# Mutating a nanobody against an RNA methyltransferase-family protein

The target was an RNA 2-O ribose methyltransferase substrate binding domain-containing protein from Enterococcaceae.

Target sequence: MKRIESLTNQWVKDTKKLHKKKYRDLTNKFIIEGEHSVQEAIESHADIDVIVTTDEGIETYQSLLDDINEDNLVIVPDAILKQLSELPTPQKIIAVMNKQEESQSLGRKMLVLDTVQDPGNVGTMIRTADAAGYDQVILGEGCADVYQSKVQRALQGSQFHVSILTNVNLIQWINEVKEKNIVTIATALDETAMSYTEIGEQSSVAIVMGNEGQGVSQNILTLVDKKVYIPMKGKAESLNVAVAAGIVMFEI

Starting nanobody, numbered sequentially rather than by an antibody scheme: QVQLQESGGGLVQAGGSLRLSCAASGRTRSLFIVGWFRQAPGKEREFVAAVFPNTGITYNADSVKGRFTISRDNAKNTVSLQMNSLKPEDTAVYYCAASLGLTLDAEYFDYWGQGTQVTVSS

All structures and effects on binding were computed with a model, and none was measured.

## Candidate 1: Y108I

For Y108I, the predicted binding verdict was strongly unfavorable. In the starting design, which served as the first parent, Tyr108 of the binder's CDR3 loop lay against target Gln10. Isoleucine kept a hydrophobic side chain but exchanged a flat ring for a shorter, branched shape. The model could not place this candidate reliably, so the idea that Gln10 needed a flat partner was only an inference. The parent was kept.

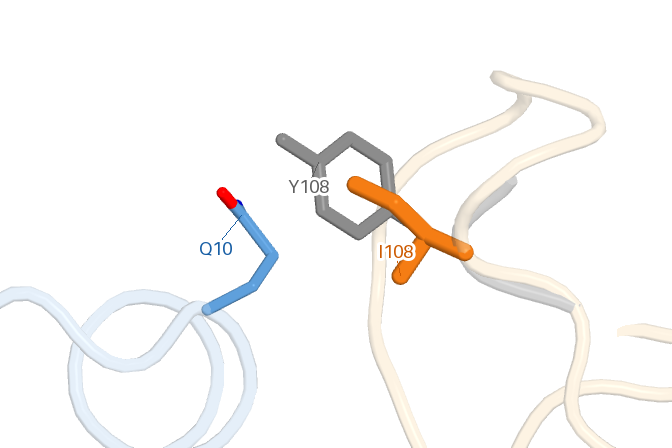
Y108I laid onto the parent's pose near target Gln10, with the old side chain gray, the new one orange and the target residue blue. Dashes in these pictures mark polar contacts in a single prediction; the description keeps to bonds found in a majority of the models.

## Candidate 2: T55Y

T55Y merited a look because it severely impaired predicted binding. Thr55, in the binder's CDR2, had hydrogen-bonded to the backbone of target Leu26 and nestled against Leu26, Thr27 and Asn28. No dependable pose emerged with tyrosine. Its hydroxyl sits at the far end of a large ring, which probably could not be accommodated where the small threonine had fitted. Thr55 stayed.

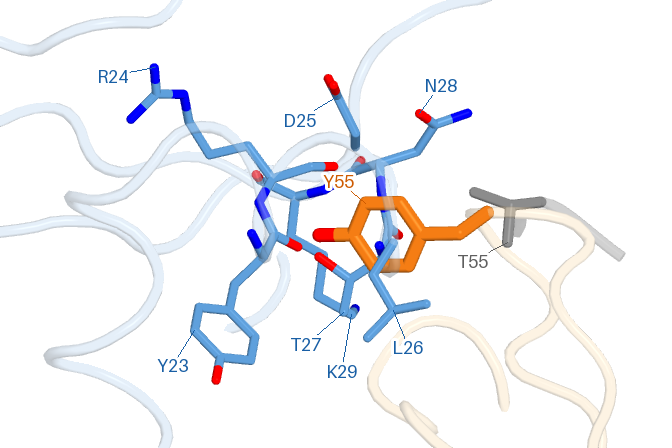
T55Y laid onto the parent's pose, beside the target segment from Tyr23 to Lys29.

## Candidate 3: L100R

When L100R was introduced into the parent, predicted binding improved. Leu100, in CDR3, had only grazed target Trp11. The arginine lay close to target Lys2, a pairing of positive charges that would ordinarily be repulsive. Elsewhere, binder Arg27 gained packing against target Asn72, which may have helped, but the contacts at position 100 itself did not explain the gain. This candidate became the parent.

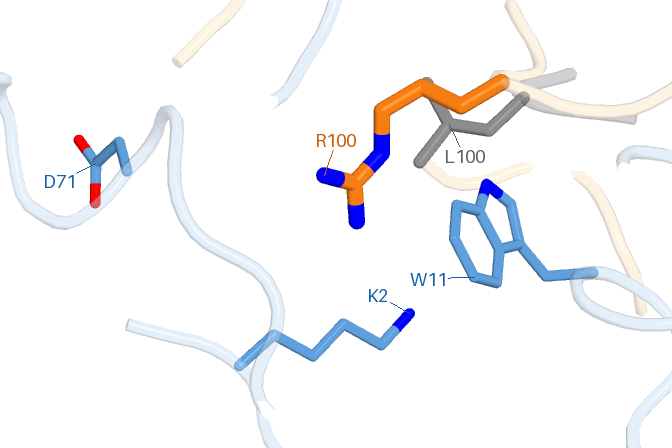
L100R with target Lys2, Trp11 and Asp71.

## Candidate 4: R100M

Under the R100M mutation, interaction with the target was predicted to be disfavored. Methionine is long and flexible like arginine but uncharged, and it made only glancing contact with target Lys2 and Trp11. Removing the like-charge pairing therefore brought no net benefit, suggesting that arginine offered something beyond its length. The parent kept Arg100.

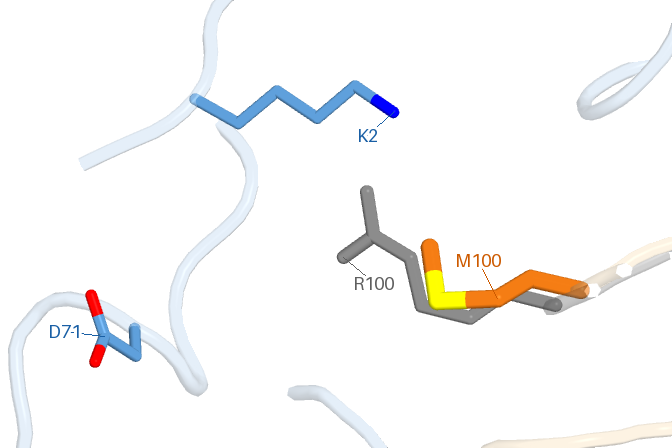
R100M with target Lys2 and Asp71.

## Candidate 5: Y108H

According to the model, Y108H probably made little difference to affinity. Histidine rested against target Gln10 as tyrosine had, and binder Arg100 gained packing against target Lys2. Set beside the isoleucine result, this suggested that a flat aromatic ring at position 108, able to lie along a glutamine side chain, mattered more than the tyrosine hydroxyl. With no clear gain, the mutation was not carried forward.

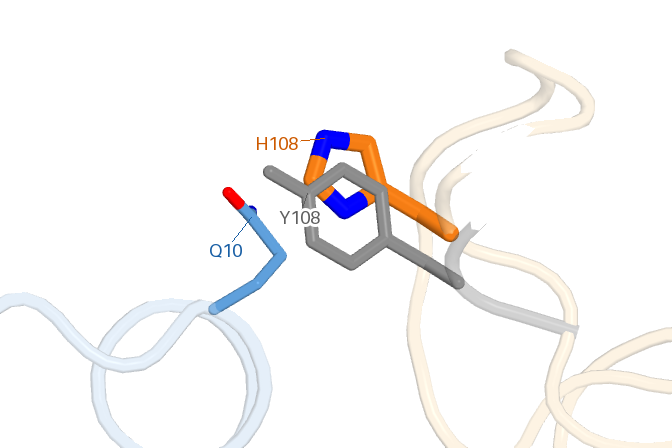
Y108H with target Gln10.

## Candidate 6: L31F

L31F, when placed in the parent, shifted predicted binding sharply for the worse. Leu31, in the binder's CDR1, had scarcely reached target Lys29, and phenylalanine did no more. Binder Arg27 even gained a hydrogen bond to the backbone of target Ile48, so the contacts did not account for the loss. One possibility was that leucine helped to shape its own loop in a way the larger ring could not. Leu31 was retained.

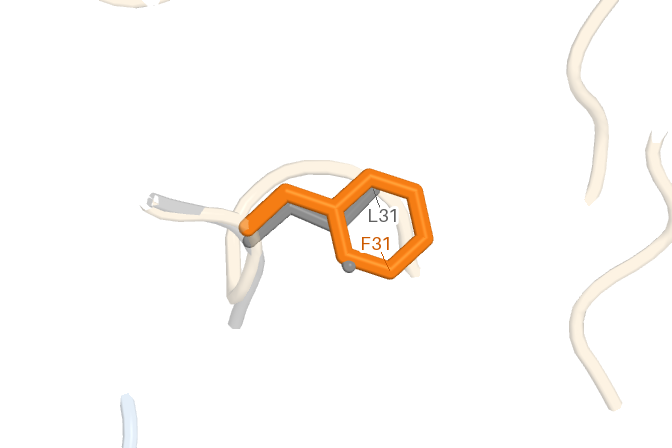
L31F, with no target residue near enough to be drawn.

## Candidate 7: R100Y

For R100Y, the computed verdict on binding was strongly unfavorable. Tyrosine removed the positive charge near target Lys2 and merely brushed target Trp11. The effects reached CDR1, where binder Ser30 gained a hydrogen bond to target Asp49 while binder Arg29 lost its packing against target Asn98. The rigid ring may have altered how the nanobody sat without making a useful contact of its own. Arg100 remained.

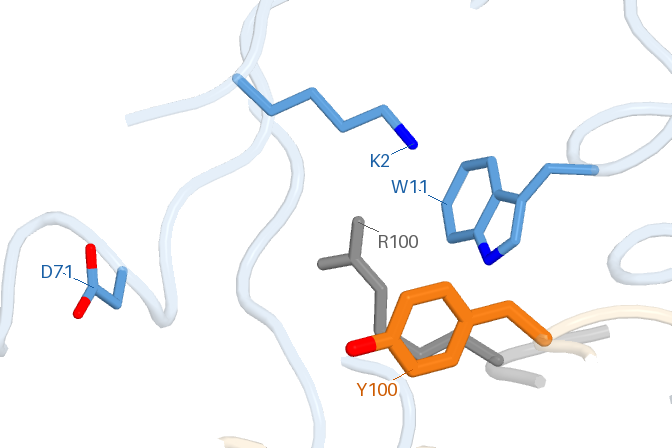
R100Y with target Lys2, Trp11 and Asp71.

## Candidate 8: N54H

N54H deserved attention because it greatly weakened modelled binding. Asn54, in the binder's CDR2, had hydrogen-bonded to the backbone of target Thr27 and to target Asn98, while lying against Asn28. Histidine can also donate and accept hydrogen bonds, but its ring is bulkier and presents those groups differently. The candidate had no trustworthy pose, and a poor fit to this polar network was a plausible cause. It was set aside.

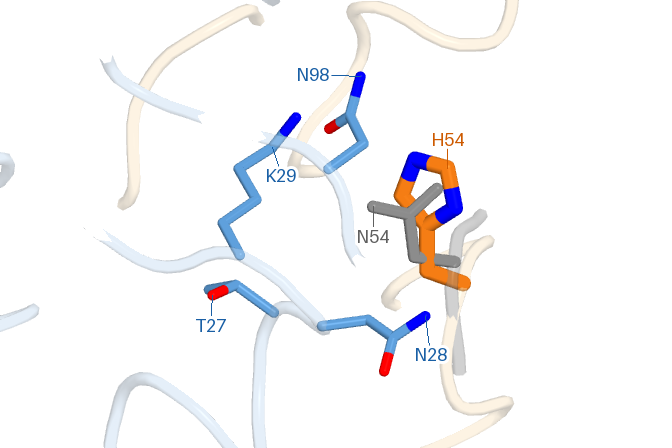
N54H with target Thr27, Asn28, Lys29 and Asn98.

## Candidate 9: T103E

When T103E was introduced into the parent, predicted binding declined steeply. Thr103, in CDR3, had packed against target Gln10 and hydrogen-bonded to Gln10 and Asp14, with a backbone hydrogen bond to Asp14 as well. Glutamate preserved the packing, lost the hydrogen bonds and brought its negative charge close to that of Asp14. Repulsion between the carboxylates was the likeliest explanation, and the parent was unchanged.

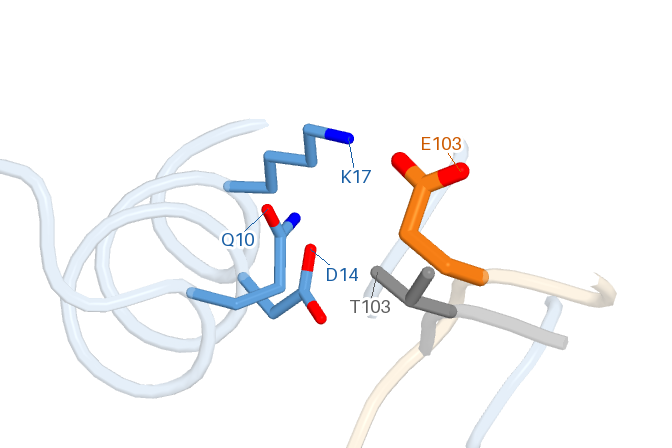
T103E with target Gln10, Asp14 and Lys17.

## Candidate 10: T103N

With T103N, interaction with the target was predicted to be essentially unaffected. Asparagine made only faint contact with target Gln10 and Asp14, so threonine's hydrogen bonds were given up at little apparent cost. This supported the inference that glutamate had suffered more from its charge than from the missing bonds. The parent kept threonine.

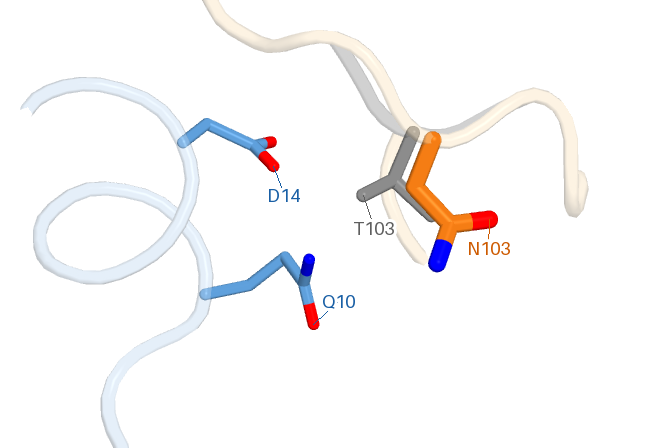
T103N with target Gln10 and Asp14.

## Candidate 11: F32D

According to the model, F32D probably lowered affinity by a wide margin. Phe32, in the binder's CDR1, had pressed against target Leu18, Thr27 and Lys29. Aspartate replaced that packing with a salt bridge to Lys29. Binder Arg27 also lost its hydrogen bond to the backbone of target Asp49 and its packing against Asn72, and binder Arg29 lost its backbone hydrogen bond to target Lys29.

Binder Tyr59 gained contact with target Leu26, but this and the salt bridge apparently could not compensate. A lysine offers a hydrocarbon stalk as well as a charge, and covering nonpolar surface here seemed more valuable than pairing the charge. The mutation was dropped.

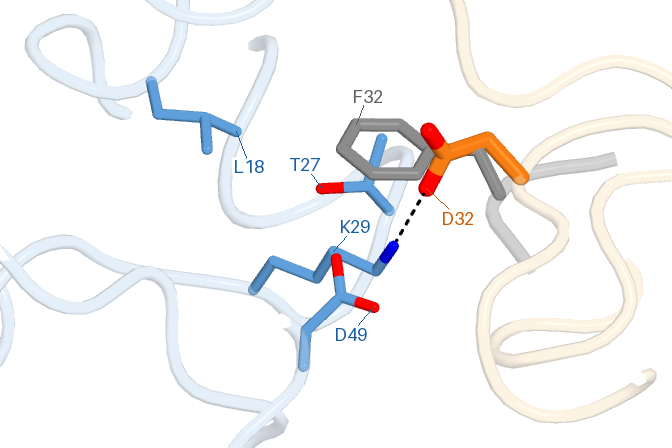
F32D with target Leu18, Thr27, Lys29 and Asp49.

## Candidate 12: N54D

N54D, when placed in the parent, caused a large unfavorable shift in predicted binding. Aspartate is nearly the same shape as asparagine, but its side chain is negatively charged and cannot donate a hydrogen bond, as Asn54 presumably had to the backbone of target Thr27. The model settled on no reliable pose, leaving the new contacts unknown. Together with N54H, the result suggested that the site needed both the compact size and the donor group of the neutral amide. Asn54 stayed.

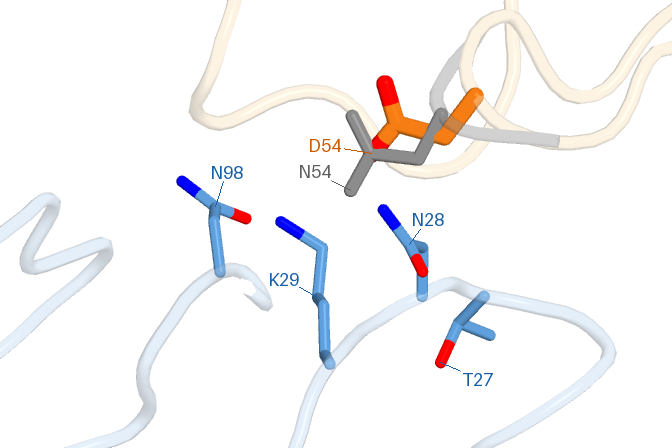
N54D with target Thr27, Asn28, Lys29 and Asn98.

## Candidate 13: L31R

For L31R, the predicted verdict was a far weaker interaction. Leucine had only skimmed target Lys29, and the arginine candidate could not be positioned with confidence. Repulsion from Lys29 was conceivable, but it would not explain why neutral phenylalanine had also fared badly. A role for Leu31 in supporting the shape of CDR1 fitted both results, although the contacts did not establish it. The parent was retained.

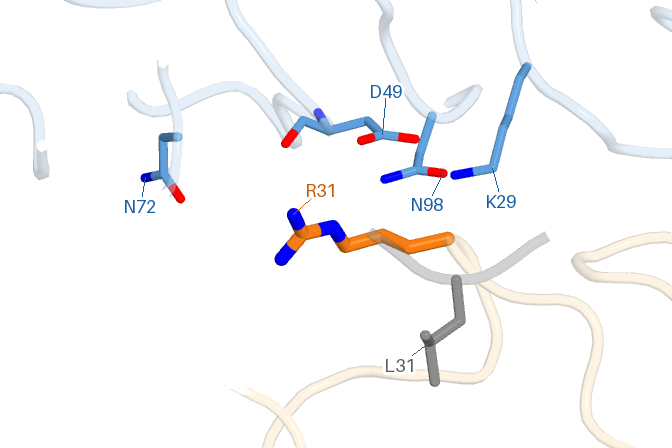
L31R laid onto the parent's pose, with target Lys29, Asp49, Asn72 and Asn98.

## Candidate 14: F32Y

F32Y was of interest because it improved predicted binding. Tyrosine preserved the aromatic packing against target Thr27 and Lys29, although the contact with Leu18 was lost. The added hydroxyl made no identified hydrogen bond, so the contacts left the gain unexplained. A ring with a polar tip may have suited this partly polar surface, whereas aspartate had supplied polarity without a ring. This candidate, carrying L100R and F32Y, became the parent.

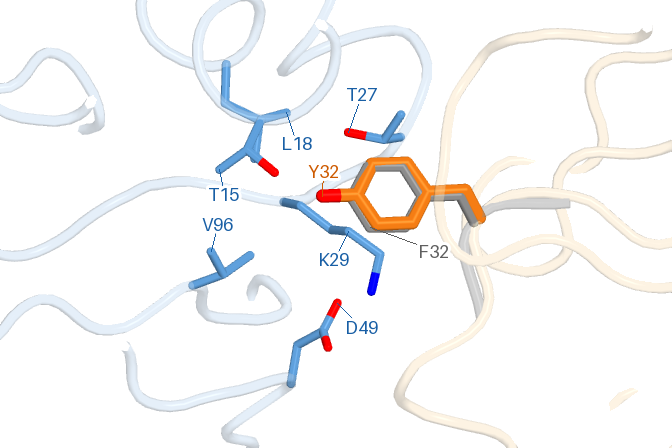
F32Y with nearby target residues, including Leu18, Thr27, Lys29 and Asp49.

## Candidate 15: R100L

When R100L was introduced into the new parent, modelled binding declined. The mutation restored the original leucine, which removed the charge near target Lys2 and again only grazed target Trp11. Arginine's advantage thus held with either phenylalanine or tyrosine at binder position 32, though its source remained unclear. Arg100 was kept.

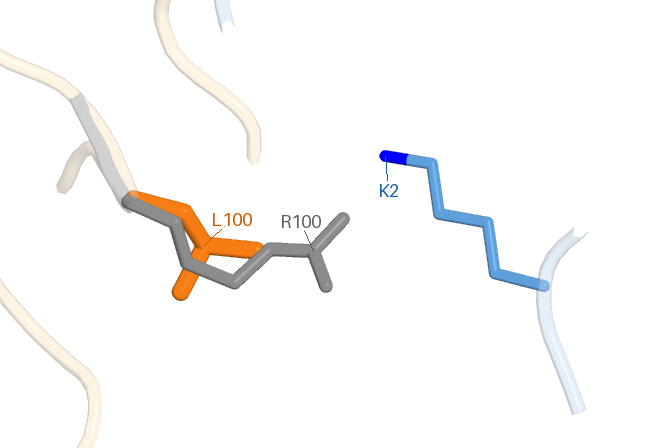
R100L with target Lys2.

## Candidate 16: T103Q

Under the T103Q mutation, interaction with the target was predicted to be favored. Glutamine kept the packing against target Gln10 and a hydrogen bond to target Asp14, while giving up threonine's hydrogen bond to Gln10. It has almost the shape of glutamate, but its neutral amide can donate a hydrogen bond to a carboxylate that glutamate would repel. It is also longer than asparagine or threonine, and may have met Asp14 with better geometry. The mutation was carried forward.

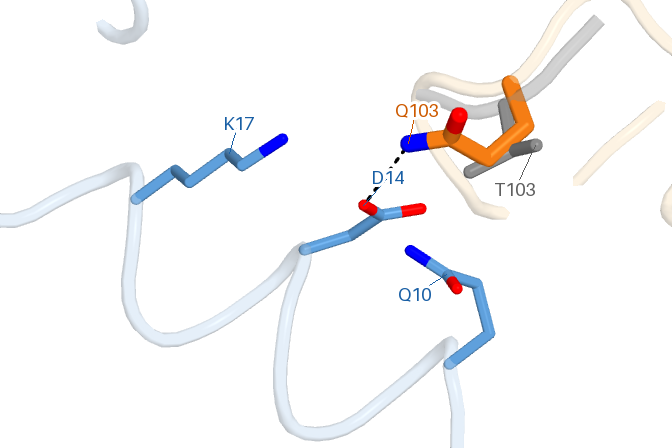
T103Q with target Gln10, Asp14 and Lys17.

## The final design

The best design combined F32Y, L100R and T103Q. It was predicted to bind far better than the starting nanobody, and its interface was modelled with confidence.

Final sequence: QVQLQESGGGLVQAGGSLRLSCAASGRTRSLYIVGWFRQAPGKEREFVAAVFPNTGITYNADSVKGRFTISRDNAKNTVSLQMNSLKPEDTAVYYCAASRGLQLDAEYFDYWGQGTQVTVSS

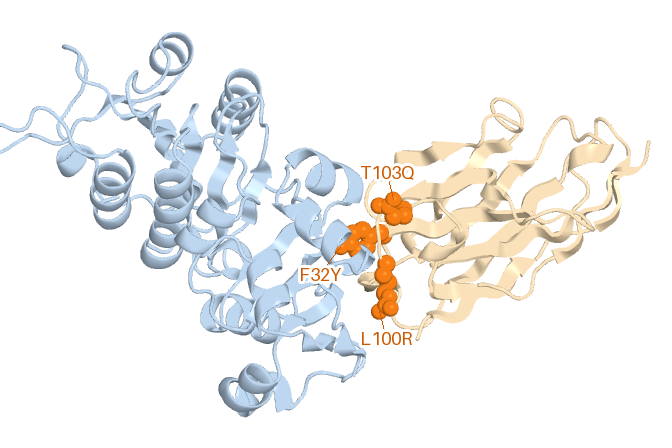
The whole final complex, with the target pale blue, the binder pale orange and the side chains that differ from the start as orange spheres.

## What the target wanted from a binder

In CDR2, the predictions favored small, neutral polar side chains that could hydrogen-bond to the target backbone: Asn54 at target Thr27 and Thr55 at target Leu26. Binder Phe52 and Ile57 added hydrophobic packing around Leu26, although neither was varied.

In CDR1, they favored leucine at position 31 and an aromatic ring, preferably tyrosine, at position 32 against target Thr27 and Lys29. Binder Arg29 formed a salt bridge with target Asp47, while binder Arg27 and framework Gln1 hydrogen-bonded to target Asn72 and Asp71, respectively. These positions also went untested.

In CDR3, they favored arginine at position 100 despite the nearby target Lys2, glutamine at 103 to reach target Asp14, and a flat ring, tyrosine or histidine, at 108 against target Gln10. The unvaried binder Leu102 lay against target Asp14, Lys17 and Tyr23.

The predictions argued against acidic side chains at binder positions 32, 54 and 103, bulkier ones at 31, 54 and 55, and loss of the ring at 108. They also cautioned against treating a position with little target contact as free to change, since every replacement tried for Leu31 or Arg100 lowered predicted binding.